Target, a cytosolic fatty-acid binding protein domain from Plakobranchidae: MEALHGKWKLDKSKNINVEEFLTAQGYPQDLVAQVSASEGTFEATPDNGKTRVVITSSGQPSTSHLVTLDEPFQLSTPEGIVLTCKCTLEGQGRFREHYSNAAQGVEFTTVREVKGKTMKTETTAKGGCMTQVFNKV

Starting antibody Fv: VH: EVQLVESGGGLVQPGGSLRLSCAASGFTFSDYVMHWVRQAPGKGLEWVGALYLMDFTYYNSNLKSRFTISRDTSKNTVYLQMNSLRAEDTAVYYCAREMGLLAPAGMAYWGQGTLVTVSS VL: DIQMTQSPSSLSASVGDRVTITCRASESVKYRLSWYQQKPGKAPKLLIYNADDLKSGVPSRFSGSGSGTDFTLTISSLQPEDFATYYCKQYYKDHHTFGQGTKVEIK

The predicted pose of the binder on its target:
Amino acid sequence: MEALHGKWKLDKSKNINVEEFLTAQGYPQDLVAQVSASEGTFEATPDNGKTRVVITSSGQPSTSHLVTLDEPFQLSTPEGIVLTCKCTLEGQGRFREHYSNAAQGVEFTTVREVKGKTMKTETTAKGGCMTQVFNKV
Amino acid sequence: EVQLVESGGGLVQPGGSLRLSCAASGFTFSDYVMHWVRQAPGKGLEWVGALYLMDFTYYNSNLKSRFTISRDTSKNTVYLQMNSLRAEDTAVYYCAREMGLLAPAGMAYWGQGTLVTVSS
Amino acid sequence: DIQMTQSPSSLSASVGDRVTITCRASESVKYRLSWYQQKPGKAPKLLIYNADDLKSGVPSRFSGSGSGTDFTLTISSLQPEDFATYYCKQYYKDHHTFGQGTKVEIK
């Protein structure tokens, strides 16, 4: 988790397949354009043996949750969806995150990899994959 | 418990108008994609349209000019306004809610339907 | 709108038979396809979503497969309560389309 510590800002110029991915997940087209244009940050800090993650997105309240490797945890999206999450370490600075809520028909996996001041995410679900890149600030 | 109850069906003459209501209970209404689906007697299911979050609405292209979906969140009610009705609009009209909040995955909750008969 | 074609229009089968129903889209809908069961005089019931995900409470004899343009609903061992009409529905992007339906009758 230490590799994730710090504050990271989304670099939208390096988005790959974000609109196509959201479309494949069933988001309405009017919303897809708004979401793909949003600014966002990811911040990870140590918190009593766990890692606190704070996520911001344009026009929405920040969210905060605690992460422990290999242990399931829950987070709430700004829309109020509760996801069951599990984060596993796959290598130095490389994490696999599984998210699900079967009652809501939601399931996706994010691979997060830190290399220097760059953090790359690849999110996969049925029907697609998208890539986002964050820069340490 | 999630419940959906349609009302407002009945007999109407060709060229007339009718507004259907779908009263919802057991969930926070504004957060779900809501659908109207119809079934003519002895025929298959036909998607009429849907109301998404932020009140984006989308319609079967053949119905878009005559039908409007709206909601009143304070009353937990979705409406289907039908104008310029034709004999082929005779059907049972169902209200349905998606299983999930943000995007369609499957219509898990259905009302019992309300019959609309368009006849001279 | 995307056209959805179901096959067959109807079929007769015996209790215990394996039943297969297909649905073909006029263009790719990815995995955004659901299957519904409808009995006479009743509202439809969701069986399968995202092509192959079983809805909670639906018997495991029901399964879905496929992606893109070709999809299959399978009933591995037909039961008396499975007499119904079955519909596929695509929900890719903003416009949704049902198939014409497949009526399953016991012989």

The site centred on a helix-loop-helix stretch of the target running from Thr23 to Gln34. Around it lay Glu79 and Ile81, the segment from Ala102 to Gly105, and a loop bearing Lys126 and Gly127. Antibody residues carry H: or L: for the heavy or light chain and are numbered sequentially along each, while target residues have no prefix.

All structures and changes in binding were predicted by computation, and none was confirmed by measurement. Each variant was made from the baseline, the best design up to that point, and compared with it.

The predicted effect of L:D53G, in CDR-L2, was that binding became neither stronger nor weaker. L:Asp53 had formed a salt bridge with Lys126, whereas glycine made no lasting contact. Neighbouring L:Asp52 also paired with that lysine and may have cushioned the loss in this background. The starting design remained the baseline.

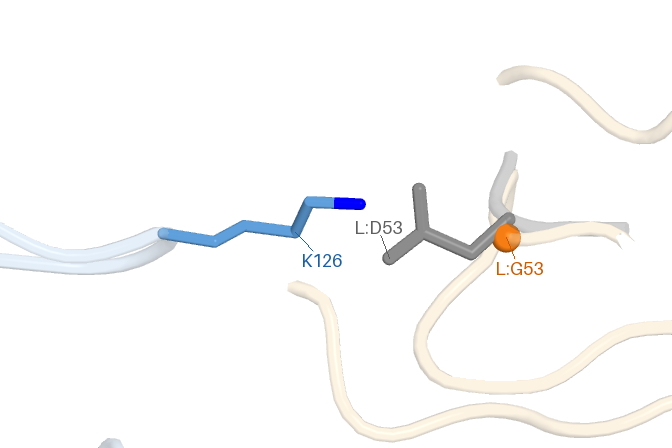
L:D53G beside Lys126, with the old side chain in gray, the new residue in orange and the target in blue. These views use one predicted model apiece and draw its polar contacts as dashes; the discussion ignores those that don't recur across predictions.

After L:Y31E/L:Y49N, modelled binding deteriorated sharply. L:Tyr31 in CDR-L1 had rested on Lys126 and Gly127, while the framework residue L:Tyr49 had touched Gly105 and hydrogen-bonded to the Ala102 backbone. The variant could not be placed reliably on the target, so its contacts were unknown. Trading broad aromatic rings for smaller polar groups probably removed useful packing, though either mutation could have been responsible. Both were discarded.

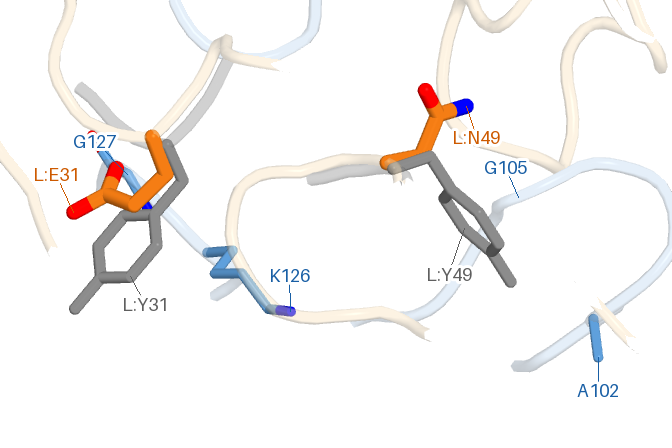
L:Y31E/L:Y49N laid onto the earlier design's pose, with Ala102, Gly105, Lys126 and Gly127.

With H:F56L, in CDR-H2, the computed association with the target seemed to improve. Leucine lay against Asp30 and Leu31, just as phenylalanine had, and a hydrogen bond appeared elsewhere between H:Tyr32 and Gln104. A smaller, branched side chain may have fitted this helix surface more comfortably than a flat ring. The variant became the baseline.

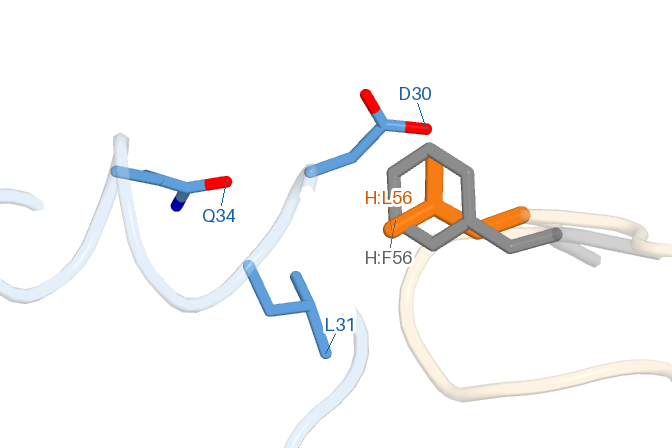
H:F56L with Asp30, Leu31 and Gln34.

According to the calculations, H:M54Y/H:A105R appeared to boost binding. In CDR-H2, methionine had touched Gln34, and the new tyrosine instead met Leu31, a hydrophobic partner well suited to its ring. In CDR-H3, alanine had made no stable contact, but arginine reached Gly105, lying against it and hydrogen-bonding to its backbone. Either change could plausibly have helped, and since neither was tested alone, the credit stayed with the pair. Both entered the baseline.

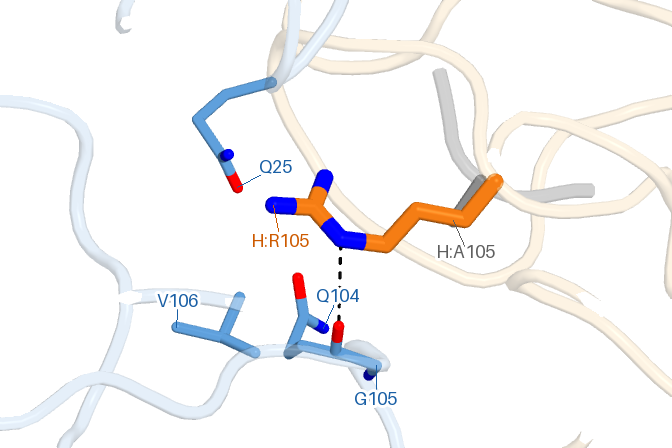
H:A105R with Gln25, Gln104, Gly105 and Val106.

The expected effect of L:R32K/L:N50L was weaker binding. In CDR-L1, lysine preserved arginine's hydrogen bonds to the backbone of Ala24 and Gln25 and added packing on Ala24. In CDR-L2, leucine kept asparagine's contact with Lys126, including a hydrogen bond made through the antibody's own main chain. These nearly unchanged contacts did not explain the decline, and the pair was dropped.

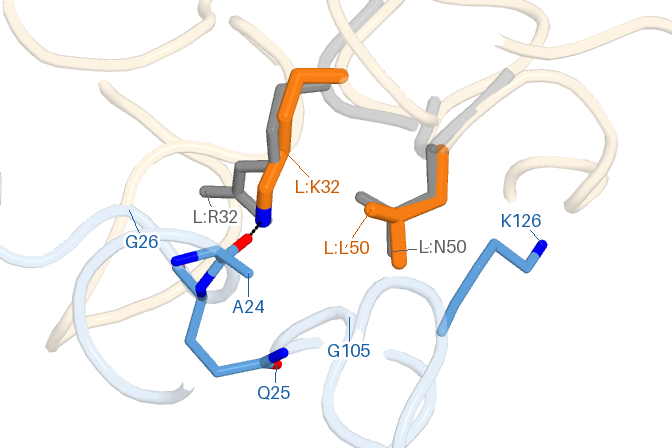
L:R32K/L:N50L with Ala24, Gln25, Gly26, Gly105 and Lys126.

Following L:K93N, in CDR-L3, predicted binding deteriorated. Lysine had lain along Thr23 and Gln29, while asparagine held on to neither, and several heavy-chain contacts shifted as well. Lysine carries a long hydrocarbon stem beneath its charge, and that reach was probably what the shorter asparagine lacked. The baseline kept L:Lys93.

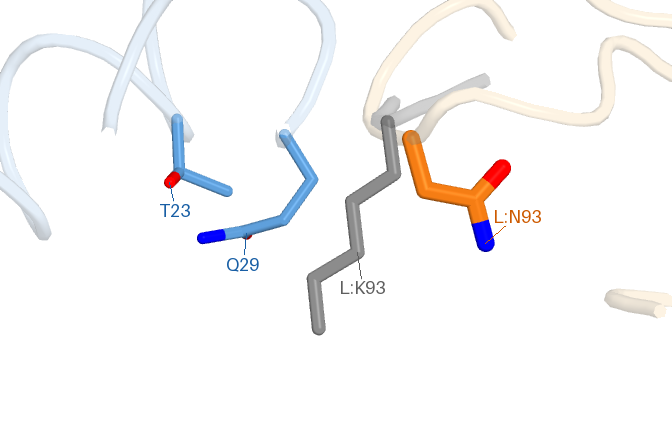
L:K93N with Thr23 and Gln29.

With H:G100L, in CDR-H3, the modelled association seemed to deteriorate severely. Glycine had only grazed Gln104, and leucine pressed against both Gln104 and Gly105. At the same time, H:Met99 and H:Arg105 lost their packing on Gly105. The added bulk may have displaced its neighbours, or the loop may have needed a backbone shape that glycine adopts most easily. The mutation was rejected.

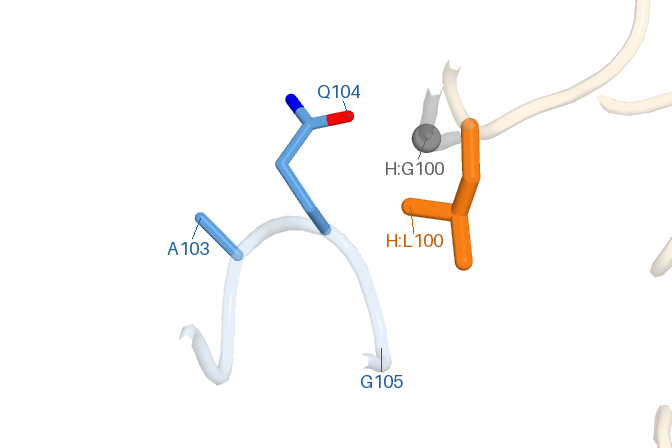
H:G100L with Ala103, Gln104 and Gly105.

In the calculations, L:D53G, now made on the baseline carrying the heavy-chain changes, appeared to compromise binding. The salt bridge to Lys126 disappeared as before, and this time H:Leu102 also lost touch with Ile81. The contrast with the earlier neutral result suggested that the cost of removing this aspartate depended on the rest of the interface. L:Asp53 stayed.

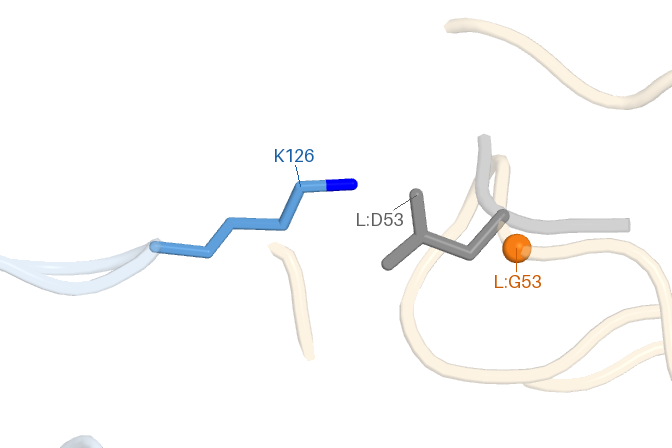
L:D53G with Lys126.

The computed effect of L:R32I was to leave binding about where it had been. Isoleucine gave up arginine's hydrogen bonds to the backbone of Ala24 and Gln25 but packed against both residues. H:Leu102 and H:Ala103 gained contact with Tyr27, while H:Leu56 slipped off Pro28. Nonpolar contact apparently made up for the lost polar bonds, implying that this position did not require a charge. The baseline was unchanged.

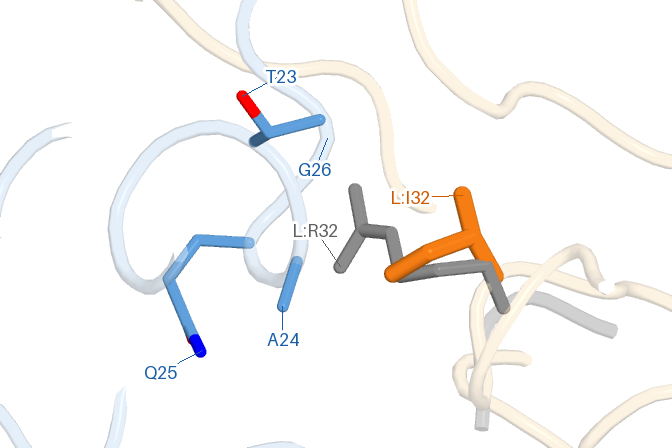
L:R32I with Thr23, Ala24, Gln25 and Gly26.

After H:D31S/L:K93N, predicted binding declined. Position H:31 in CDR-H1 only brushed Glu79, whether it held aspartate or serine. Asparagine at L:93 again gave up Thr23 and Gln29, and adjacent L:Tyr92 lost Thr23 too. Because L:K93N had already been unfavourable alone, it was the likelier cause, and removing a negative charge near Glu79 did not rescue it. Neither mutation was kept.

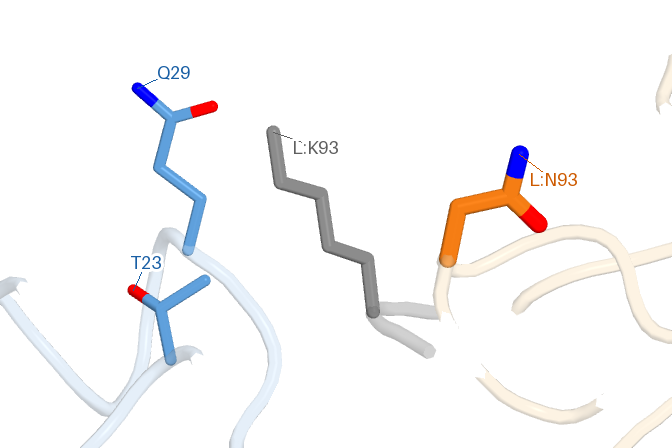
L:K93N, from the H:D31S/L:K93N variant, with Thr23 and Gln29.

With L:D94P, in CDR-L3, the computed association seemed to become much weaker. Aspartate had contacted Pro28 and Gln29 and hydrogen-bonded to the Gln29 backbone, whereas proline merely skimmed Pro28. The hydrogen bond from H:Tyr58 to Asp30 also vanished. An aspartate is well suited to accepting bonds from the exposed backbone NH groups at the start of a helix, where Gln29 sits. Proline's side chain cannot do this, and its ring may also have distorted the loop. The baseline retained L:Asp94.

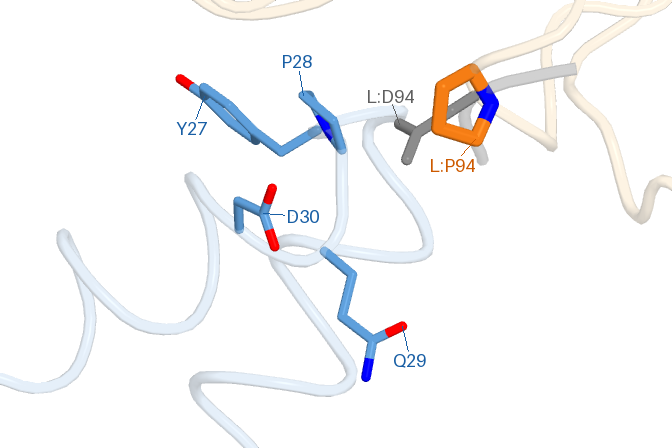
L:D94P with Tyr27, Pro28, Gln29 and Asp30.

Judged by the models, L:D53Y appeared to compromise binding. Tyrosine still touched Lys126, but packing replaced the salt bridge, and H:Met99 lost contact with Gly105. Together with the glycine result on this same baseline, this suggested that the position was valued for its negative charge, which a larger neutral side chain could not supply. The variant was set aside.

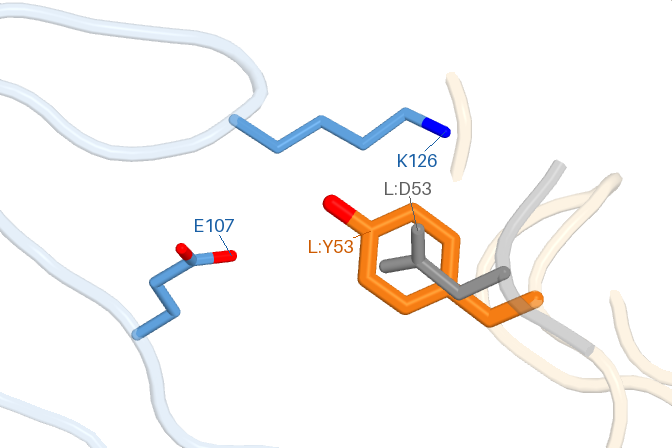
L:D53Y with Glu107 and Lys126.

The predicted effect of L:R32L was stronger binding. Like isoleucine, leucine forfeited the backbone hydrogen bonds, but it settled against Ala24 and Gly26. Elsewhere, H:Tyr54 gained a hydrogen bond to Gln60 and CDR-H3 picked up Tyr27, although some packing on Pro28 and Gly105 was lost. Leucine branches farther from the backbone than isoleucine, which may have let it fit the end of this helix better. The variant became the baseline.

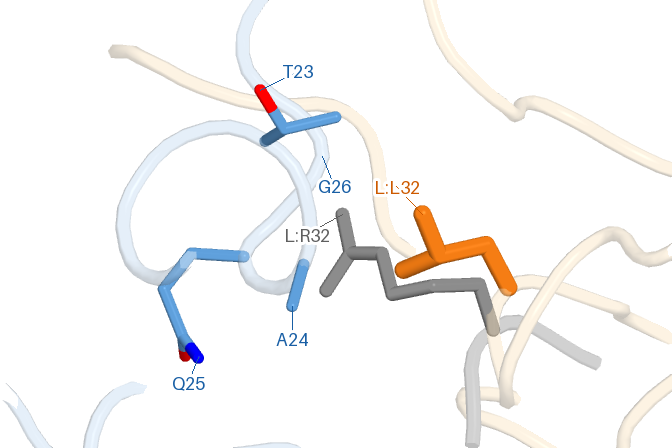
L:R32L with Thr23, Ala24, Gln25 and Gly26.

After L:D53E, modelled binding remained comparable. Glutamate maintained the salt bridge with Lys126, and L:Asp94 gained a hydrogen bond to Gln29. The flexible lysine could apparently meet an acid of either length, which supported the idea that charge mattered more here than exact shape. With no clear gain, the baseline kept aspartate.

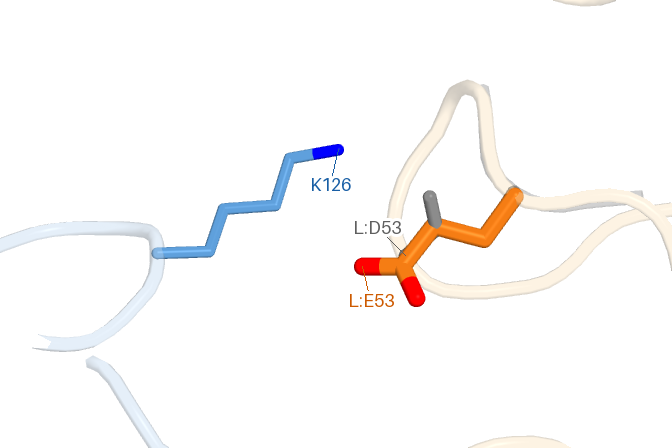
L:D53E with Lys126.

With H:E98D/H:L101V, both in CDR-H3, the predicted association seemed to improve. Neither acid at H:98 made a persistent target contact, and valine touched Ile81 and Gln104 as leucine had. H:Arg105, however, regained its packing on Gly105. The shorter side chains may have helped the loop seat itself, but the contacts offered little further explanation and the mutations were not tested separately. Both were carried forward.

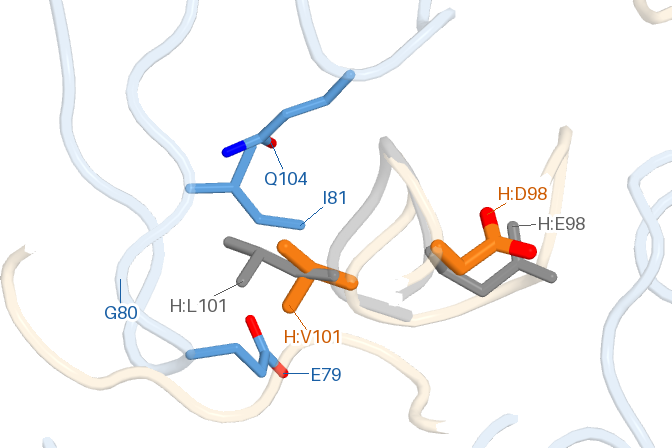
H:E98D/H:L101V with Glu79, Gly80, Ile81 and Gln104.

In the models, H:P104K, also in CDR-H3, appeared to weaken binding. Proline had made only glancing contact with Gly26, while lysine packed against it and hydrogen-bonded to its backbone, partly through the main chain. Next door, H:Arg105 lost its packing on Gly105. Proline restricts backbone motion, and the new bonds may not have repaid the loss of that rigidity. The mutation was not adopted.

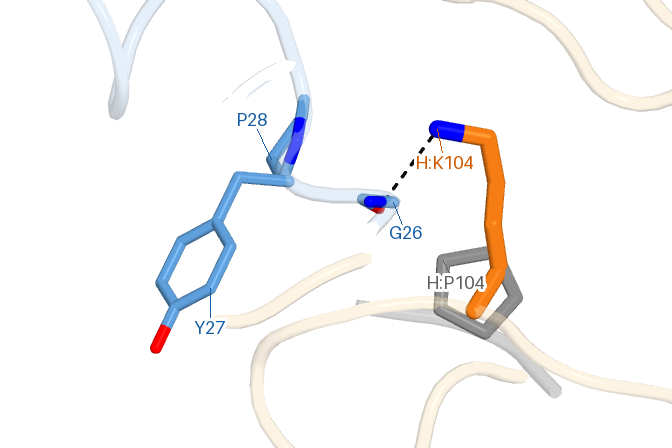
H:P104K with Gly26, Tyr27 and Pro28.

The expected effect of H:P104R/L:Y31H was that binding grew weaker. Arginine hydrogen-bonded to the backbone of Gly26 and Tyr27, and H:Arg105 again lost its packing on Gly105. Histidine at L:31 kept tyrosine's contact with Lys126 but gave up Gly127, reaching Ala24 and bonding to its backbone instead. The resemblance to H:P104K pointed to the lost proline, or to a second positive charge beside H:Arg105, although histidine's share remained unknown. The baseline stood.

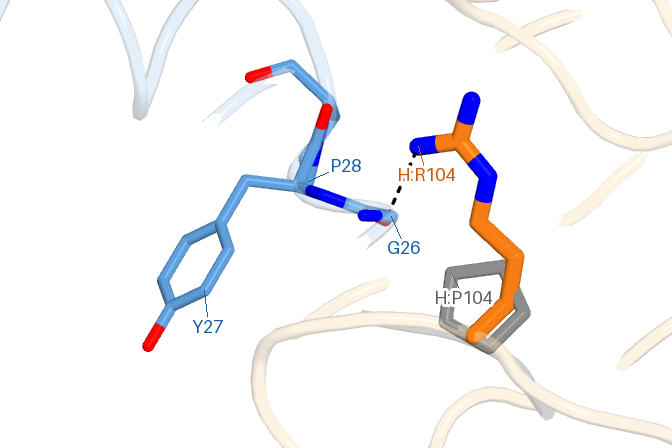
H:P104R, from the H:P104R/L:Y31H variant, with Gly26, Tyr27 and Pro28.

The best design overall combined H:M54Y/H:F56L/H:E98D/H:L101V/H:A105R with L:R32L. It was predicted to bind far better than the starting antibody, and its interface was modelled with confidence.

Final antibody Fv: VH: EVQLVESGGGLVQPGGSLRLSCAASGFTFSDYVMHWVRQAPGKGLEWVGALYLYDLTYYNSNLKSRFTISRDTSKNTVYLQMNSLRAEDTAVYYCARDMGVLAPRGMAYWGQGTLVTVSS VL: DIQMTQSPSSLSASVGDRVTITCRASESVKYLLSWYQQKPGKAPKLLIYNADDLKSGVPSRFSGSGSGTDFTLTISSLQPEDFATYYCKQYYKDHHTFGQGTKVEIK

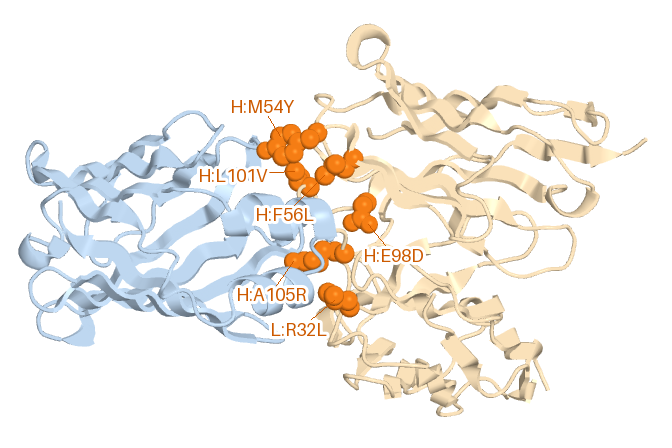
The final complex, with the target in pale blue, the antibody in pale orange and the side chains that differ from the start as orange spheres.

Taken together, the predictions favoured close, mostly nonpolar packing along the target's helix-loop-helix. Leucine was the best residue tried at L:32, against Ala24 to Gly26, and at H:56, against Asp30 and Leu31. Tyrosines at H:52, H:54 and H:58 completed the cover from Pro28 to Leu31. In CDR-H3, the preferred design set H:Val101 and H:Leu102 on Ile81 and extended H:Arg105 to the Gly105 backbone, though the valine and arginine were each introduced only as part of a pair.

Around that core, the models favoured an acidic residue at L:53 facing Lys126 alongside L:Asp52, aspartate at L:94 by the Gln29 backbone, and the long lysine at L:93 against Thr23. They also supported keeping the tyrosines at L:31 and L:49, whose joint replacement was very costly. The changes to avoid were bulk at H:Gly100, proline at L:94, a short side chain at L:93, a neutral one at L:53 and a long basic residue in place of H:Pro104. In these predictions, added contacts and hydrogen bonds were no guarantee of better binding, particularly when they came at the expense of the glycine or proline in CDR-H3.